# Side-chain substitutions in an antibody Fv against a primase/polymerase domain protein

The target, an Actinomycetes DNA primase/polymerase bifunctional N-terminal domain-containing protein: MLKSLPRWVRAVGKRPIMCDGSPASSTDPDTWASYPEVMRSKAGDGYGIMLGDGLACWDFDHVDLTSPPAKALELLPDAIYAEVSSSGHGLHVFVESSESSFRRAGVEFYSRSRFIRMTGRRWPK

The starting Fv, with its heavy (HC) and light (LC) variable domains: VH: QVQLVQSGAEVKKPGSSVKVSCKASGGTFSKNAIHWVRQAPGQGLEWIGRIIPESGTTNYNQKFKGRATITADKSTSTAYMELSSLRSEDTAVYYCARGGKGSQHLLGYWGQGTLVTVSS VL: QIQLTQSPSSLSASVGDRVTITCSASSSSNDFYWYQQKPGKAPKAWIYYVNLLVSGVPSRFSGSGSGTDYTLTISSLQPEDFATYYCQQSSLKTSTFGGGTKVEIK

This is the structural model for those sequences.
Amino acid sequence: MLKSLPRWVRAVGKRPIMCDGSPASSTDPDTWASYPEVMRSKAGDGYGIMLGDGLACWDFDHVDLTSPPAKALELLPDAIYAEVSSSGHGLHVFVESSESSFRRAGVEFYSRSRFIRMTGRRWPK
Amino acid sequence: QVQLVQSGAEVKKPGSSVKVSCKASGGTFSKNAIHWVRQAPGQGLEWIGRIIPESGTTNYNQKFKGRATITADKSTSTAYMELSSLRSEDTAVYYCARGGKGSQHLLGYWGQGTLVTVSS
Amino acid sequence: QIQLTQSPSSLSASVGDRVTITCSASSSSNDFYWYQQKPGKAPKAWIYYVNLLVSGVPSRFSGSGSGTDYTLTISSLQPEDFATYYCQQSSLKTSTFGGGTKVEIK
């Protein structure tokens, strides 16, 4: 489902860029691309997706994958997609939501105007 | 500058079909959703559906599922909305619209509208 | 599919009045937008993401709300503000408009 959305970008670290290497904006959809385009591109060192328009993400930090957060397990049945973050010690759980963003110790929720660097390391396997 | 130009007004008989076109210029056609919205005389706005031209992905208001077909031709930067089995209550102005002003769901660019009149 | 109830359906007000229009959703969502439409014209995007003004919209307009209940407020009505206002809610795949509120000069 995520792969069909026209919300993909390349990245340098956590900084979004377009497939030609110029800056991308989390508030300007005209700077975004398709999944096939970003997979073919060699710009930057990675890729990711832009949140908003109903696409949201729970971002869990400092995760022991052998004992994952109870909230992450609770979200999984209705999640669009989930993966391990680039550090190997975090989880991104994508959901359909328009609820306001918030931040608490060890867990953040974002629902708009935000780049999420992605890995393709599906969780759980 | 993004512009959306629609085909001209049409008069149709009940039971027939109509296909309205929407040509986009001045922007990225294939990556932004094209939405179709109608407005009956003296009535409010009604969302029909949308297409993402690059993937061909469509989503419809359940009310129109089975009667509305939204398509796009990337080579001409043109979207189409076809409504079948027309009834008198389908008389309306049909708009195409595009997102992209801060949100793909905020309809920031609108066509001029196409009046479709269904009468016997 | 989410339903939007917009109220009032119409109102009459004088220049300078404070006007409040409400929109209630059948379920919670914050992907919430407002449009202004004048007779014979296509709608114009007015407010997005609940409370952000589209470029060029006068600062007398504001949006607010959370959960299921949202408002558009005009702090001091001007002659050019007489129009019909529509709320819109969007999900990842679909969208719904409210029934509209016609604002008329008294």

The site was largely made of loops. HC faced target Pro6, Pro29, Ser34 and the acidic Asp30, Glu37 and Asp53. LC covered a patch around target Gly54, Leu55 and Glu96 and extended to Ser98 and Arg112.

Binder residues are labelled HC or LC and numbered sequentially along each chain, rather than by an antibody scheme. All structures and outcomes were computed, and none was tested in the laboratory.

## 1. LC Asn30 to Asp

This substitution gave a predicted loss against the starting design. LC Asn30 had hydrogen-bonded to the backbone of target Ser98, and the variant could not be placed reliably. Aspartate is similar in shape but lacks the amide's hydrogen-bond donor, which may explain the loss.

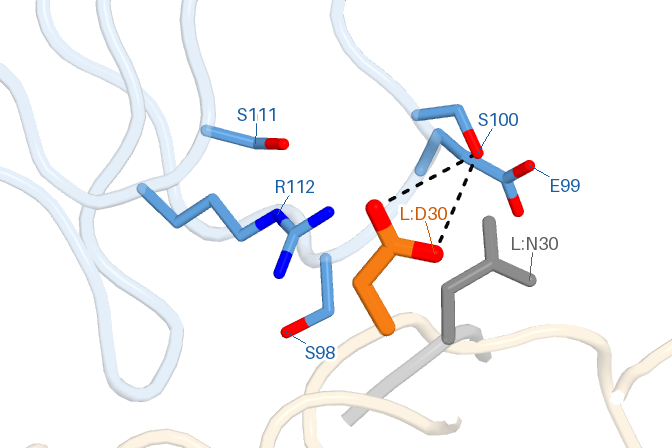
LC Asn30 to Asp near target Ser98, Glu99 and Arg112, with the old side chain gray, the new one orange and target residues blue. Dashes in these pictures mark polar contacts in a single prediction; the text counts only contacts that most of the models share.

## 2. HC Lys31 to Leu and LC Asp31 to Arg

Together these caused a large predicted loss. HC Lys31 had formed a salt bridge with target Glu37, while LC Asp31 had bonded to the backbone of target Gly54. No dependable binding mode emerged. Leucine cannot form a salt bridge and arginine may have been too long, but their effects were not separated.

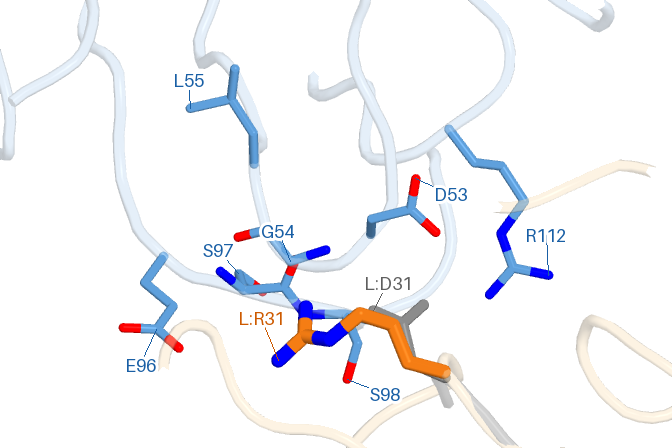
LC Asp31 to Arg, laid onto the earlier pose beside target Asp53, Gly54 and Ser98.

## 3. HC His105 to Arg

A large predicted loss followed this CDR-H3 substitution. HC His105 had rested against target Asp53, so a positive charge might have seemed suitable, yet the modelled complex became uncertain. Perhaps a compact ring fitted where a long, charged side chain could not.

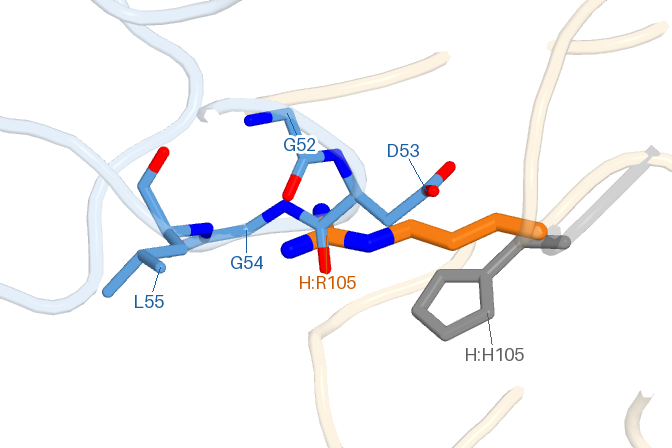
HC His105 to Arg, superimposed on the earlier pose near target Asp53 and Gly54.

## 4. LC Asp31 to Asn and LC Tyr49 to Glu

The pair produced a large predicted loss. LC Asp31 had contacted target Asp53, Gly54 and Ser98, and LC Tyr49 had lain against target Arg112. Trading an aromatic ring for an acid near an acidic loop may have been costly, but the new contacts were uncertain and either substitution could have been responsible.

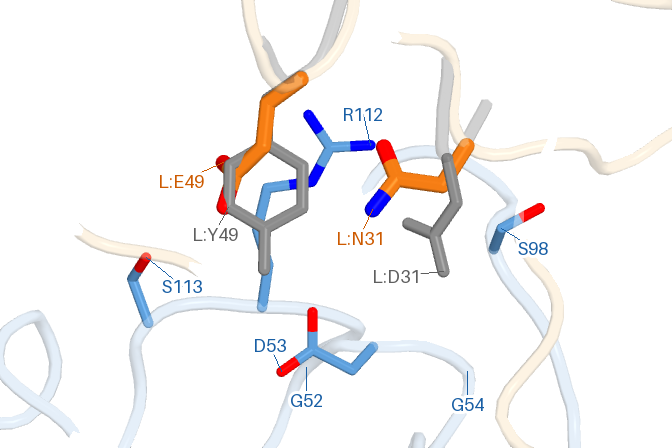
LC Asp31 to Asn and LC Tyr49 to Glu, overlaid on the earlier pose with target Asp53, Ser98 and Arg112.

## 5. HC Gln104 to Ile and HC His105 to Lys

The outcome was a large predicted loss, leaving the starting design as the running best. HC Gln104 had hydrogen-bonded to target Arg7 and the Pro6 backbone while touching Pro29 and Trp32. Isoleucine has no polar tip, and lysine removed the ring beside target Asp53. Either might account for the lack of a convincing pose.

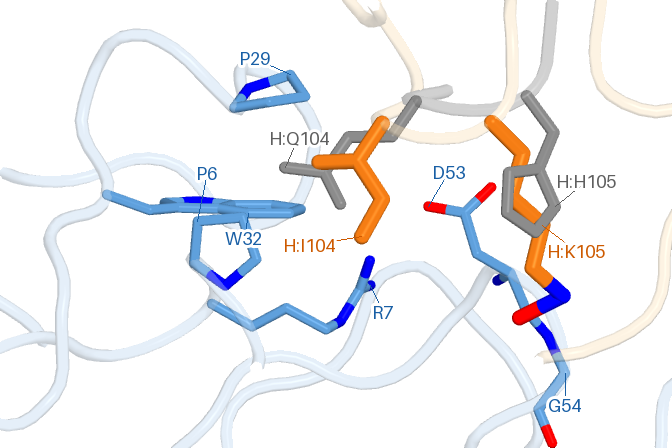
HC Gln104 to Ile and HC His105 to Lys among target Pro6, Arg7, Pro29 and Asp53.

## 6. HC Ile52 to Tyr

This CDR-H2 substitution brought a large predicted gain and became the running best. Both side chains packed against target Pro6, but aromatic rings often stack well on proline, so tyrosine plausibly fitted better. Elsewhere, HC Ser55 gained a bond to the target Ser4 backbone and LC Asp31 a salt bridge with target Arg112, while some CDR-L1 bonds to target Ser98 and Glu99 disappeared.

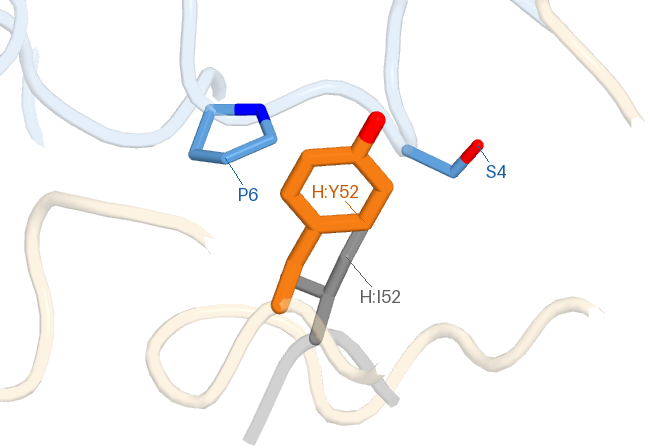
HC Ile52 to Tyr beside target Ser4 and Pro6.

## 7. LC Leu92 to Asn

Against the new running best, this was a large predicted loss. In CDR-L3, LC Leu92 had nestled against target Gly54, Leu55 and Glu96. Asparagine is similar in size but polar, and it yielded no trustworthy complex, suggesting that this patch needed hydrophobic packing.

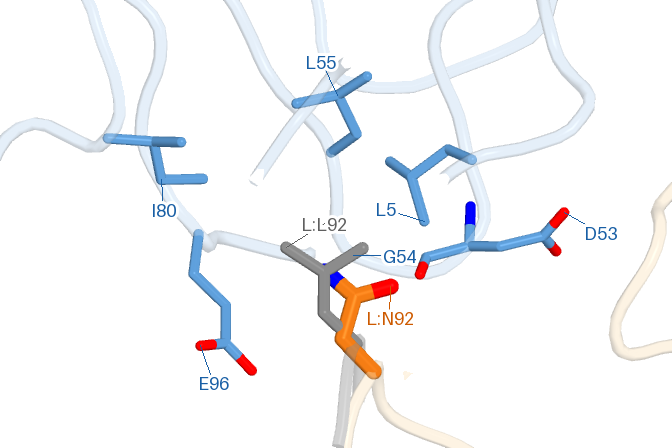
LC Leu92 to Asn among target Gly54, Leu55, Ile80 and Glu96.

## 8. LC Asp31 to His

The prediction was essentially unchanged, and aspartate was kept. Histidine gave up the salt bridge with target Arg112 but lay against Gly52, Asp53 and Ser98 and bonded to the Gly54 and Ser111 backbones. LC Tyr49 also gained a bond to target Asp53. The new contacts apparently made up for the old.

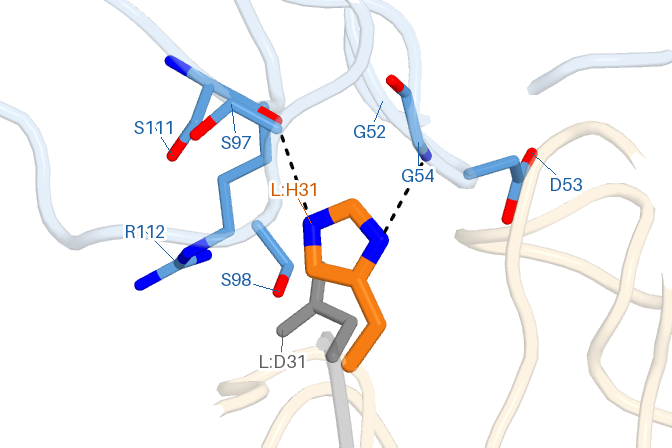
LC Asp31 to His with target Asp53, Gly54, Ser98, Ser111 and Arg112.

## 9. HC Gln104 to Arg

Arginine here led to a large predicted loss. HC Gln104 had fitted against target Pro29 and Trp32 and bonded to the Pro6 backbone, whereas the variant had no reliable placement. Extra length, or positive charge near target Arg7, may have been the obstacle.

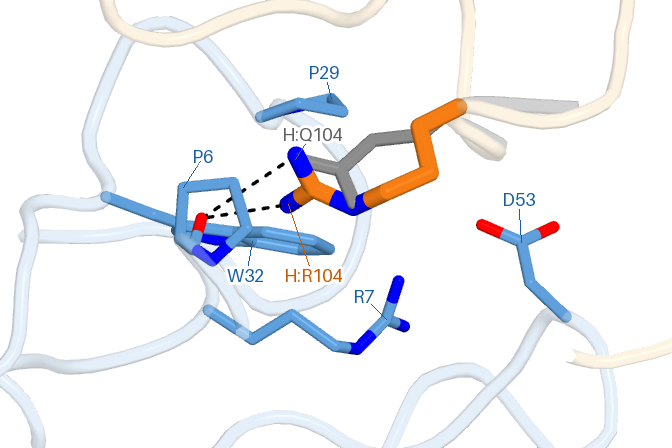
HC Gln104 to Arg near target Pro6, Arg7, Pro29 and Trp32.

## 10. HC Glu54 to Phe

This variant showed a predicted loss. Glutamate had leaned on target Ser34, and phenylalanine additionally reached Ser4, Leu5, Pro6 and Pro36. Broader contact therefore did not explain the result, and this CDR-H2 position may simply have preferred a polar group.

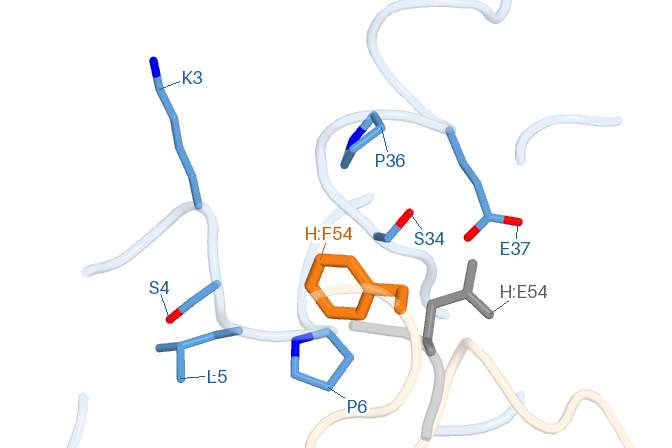
HC Glu54 to Phe beside target Ser4, Pro6, Ser34 and Pro36.

## 11. HC Thr57 to Tyr

A predicted gain made this variant the running best. Threonine had only grazed target Ser4, whereas tyrosine packed against Ser4 and Leu5, probably because its ring spanned a gap from CDR-H2. CDR-L1 bonds to target Ser98 and Glu99 returned, although the salt bridge between HC Lys31 and target Glu37 was among the contacts lost.

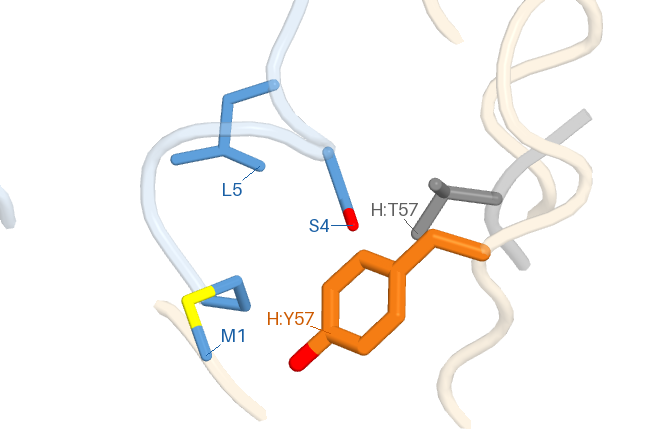
HC Thr57 to Tyr next to target Met1, Ser4 and Leu5.

## 12. HC Ser103 to Tyr and LC Asn30 to Tyr

These substitutions resulted in a large predicted loss. HC Ser103 had hydrogen-bonded to target Asp53, and LC Asn30 to target Ser98, but both tyrosines merely brushed the surface. Other CDR-H3 bonds also vanished. The rings may have been too bulky for these polar contacts, though neither was tested alone.

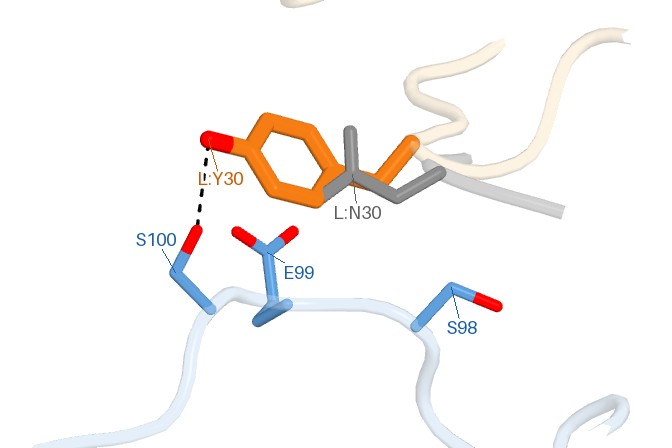
LC Asn30 to Tyr near target Ser98, Glu99 and Ser100.

## 13. HC Asn32 to Tyr and HC Glu54 to Asp

The pair gave a predicted gain, and both were carried forward. In CDR-H1, HC Asn32 had made little contact, whereas tyrosine covered target Pro29 and Asp30 and hydrogen-bonded to the latter. HC Asp54 replaced packing against target Ser34 with a hydrogen bond, despite lying near the like charge of target Glu37.

HC Lys101 also formed salt bridges with target Asp28 and Asp30 as HC Arg98 lost its bridge to the latter. The gain could not be assigned to either substitution alone.

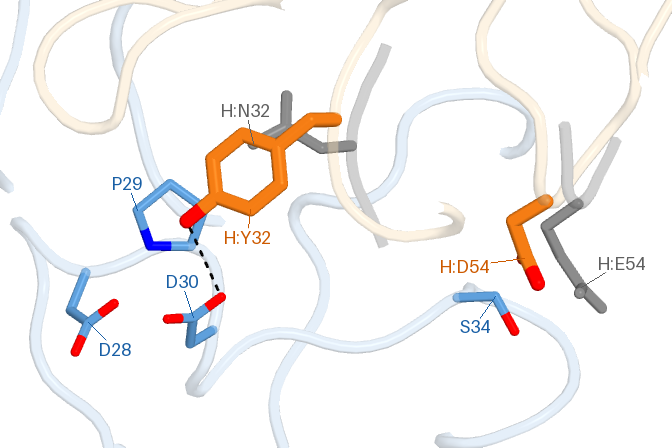
HC Asn32 to Tyr and HC Glu54 to Asp with target Pro29, Asp30 and Ser34.

## 14. HC Tyr52 to Asp and HC His105 to Tyr

This combination suffered a large predicted loss. HC Tyr52 had covered target Leu5 and Pro6, but aspartate reached only Pro6, and neighboring CDR-H2 packing receded. HC Tyr105 still touched target Asp53, although LC Tyr49 lost its bond there. Placing a charge on a nonpolar patch was a plausible cause, but the other substitution may have contributed.

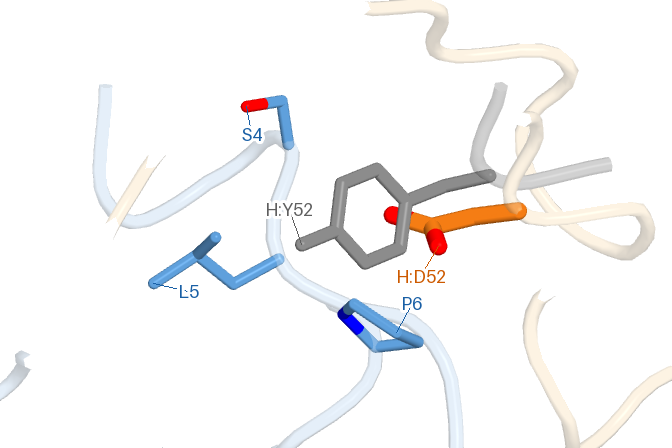
HC Tyr52 to Asp beside target Ser4, Leu5 and Pro6.

## 15. HC Asp54 to Asn

The predicted effect was neutral, so the running best kept aspartate. Asparagine removed the like charge near target Glu37 but also lost the hydrogen bond to Ser34, only skimming Ala33 and Ser34. The two effects may have cancelled.

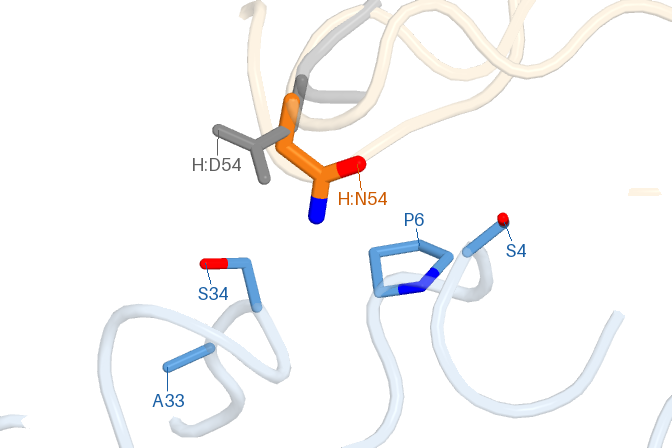
HC Asp54 to Asn near target Ala33 and Ser34.

## 16. HC Gln104 to Ile and LC Asp31 to Glu

A large predicted loss accompanied this pair. Isoleucine preserved glutamine's backbone bond and packing with target Asp53 and also reached Pro29. LC Glu31 exchanged a bond to target Ser98 for one to the Gly54 backbone and brought its charge close to Asp53. Repulsion was a possible cause, but HC Ile104 had also appeared in variant 5 and could not be excluded.

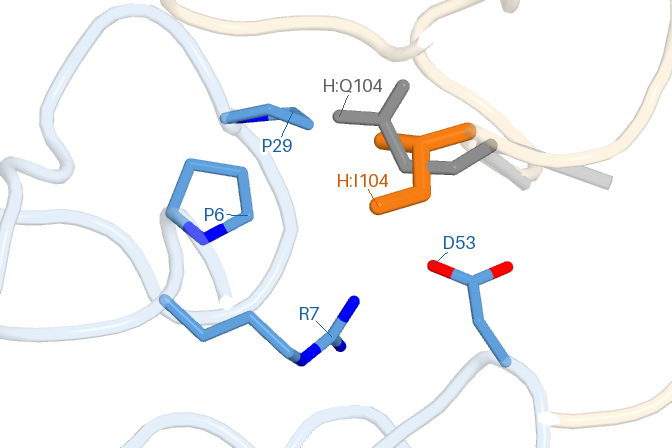
HC Gln104 to Ile among target Pro6, Arg7, Pro29 and Asp53.

## The overall best and what the target favored

Variant 13 was the overall best, with a large predicted gain over the start. It carried four HC substitutions: Asn32 to Tyr, Ile52 to Tyr, Glu54 to Asp and Thr57 to Tyr.

Its sequence: VH: QVQLVQSGAEVKKPGSSVKVSCKASGGTFSKYAIHWVRQAPGQGLEWIGRIYPDSGYTNYNQKFKGRATITADKSTSTAYMELSSLRSEDTAVYYCARGGKGSQHLLGYWGQGTLVTVSS VL: QIQLTQSPSSLSASVGDRVTITCSASSSSNDFYWYQQKPGKAPKAWIYYVNLLVSGVPSRFSGSGSGTDYTLTISSLQPEDFATYYCQQSSLKTSTFGGGTKVEIK

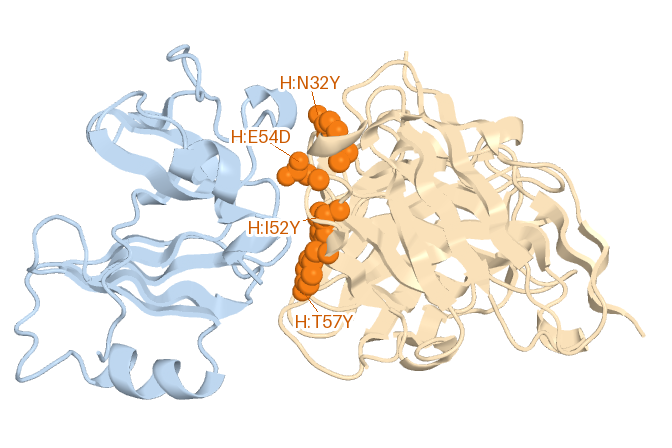
The whole final complex, with the target pale blue, the binder pale orange and side chains that differ from the start as orange spheres.

The predictions favored tyrosines at HC 52 and HC 57 against the target's N-terminal segment, and hydrophobic LC Leu92 against the patch around target Leu55. HC Tyr32 over target Pro29 and Asp30 was favored in combination with HC Asp54, where asparagine served about as well. In the confidently modelled final interface, HC Lys101 paired with target Asp28 and Asp30.

Around target Asp53, the predictions favored keeping HC Ser103, HC Gln104, HC His105 and LC Tyr49. Near target Ser98, they favored asparagine at LC 30 and accepted aspartate or histidine at LC 31.

The single substitutions argued against arginine at HC 104 or HC 105, asparagine at LC 92, aspartate at LC 30 and phenylalanine at HC 54. Acidic as the site was, no variant that introduced arginine or lysine gave a predicted gain. The favored pattern was to set tyrosine rings against the target's prolines and N-terminal segment while preserving the polar contacts around them.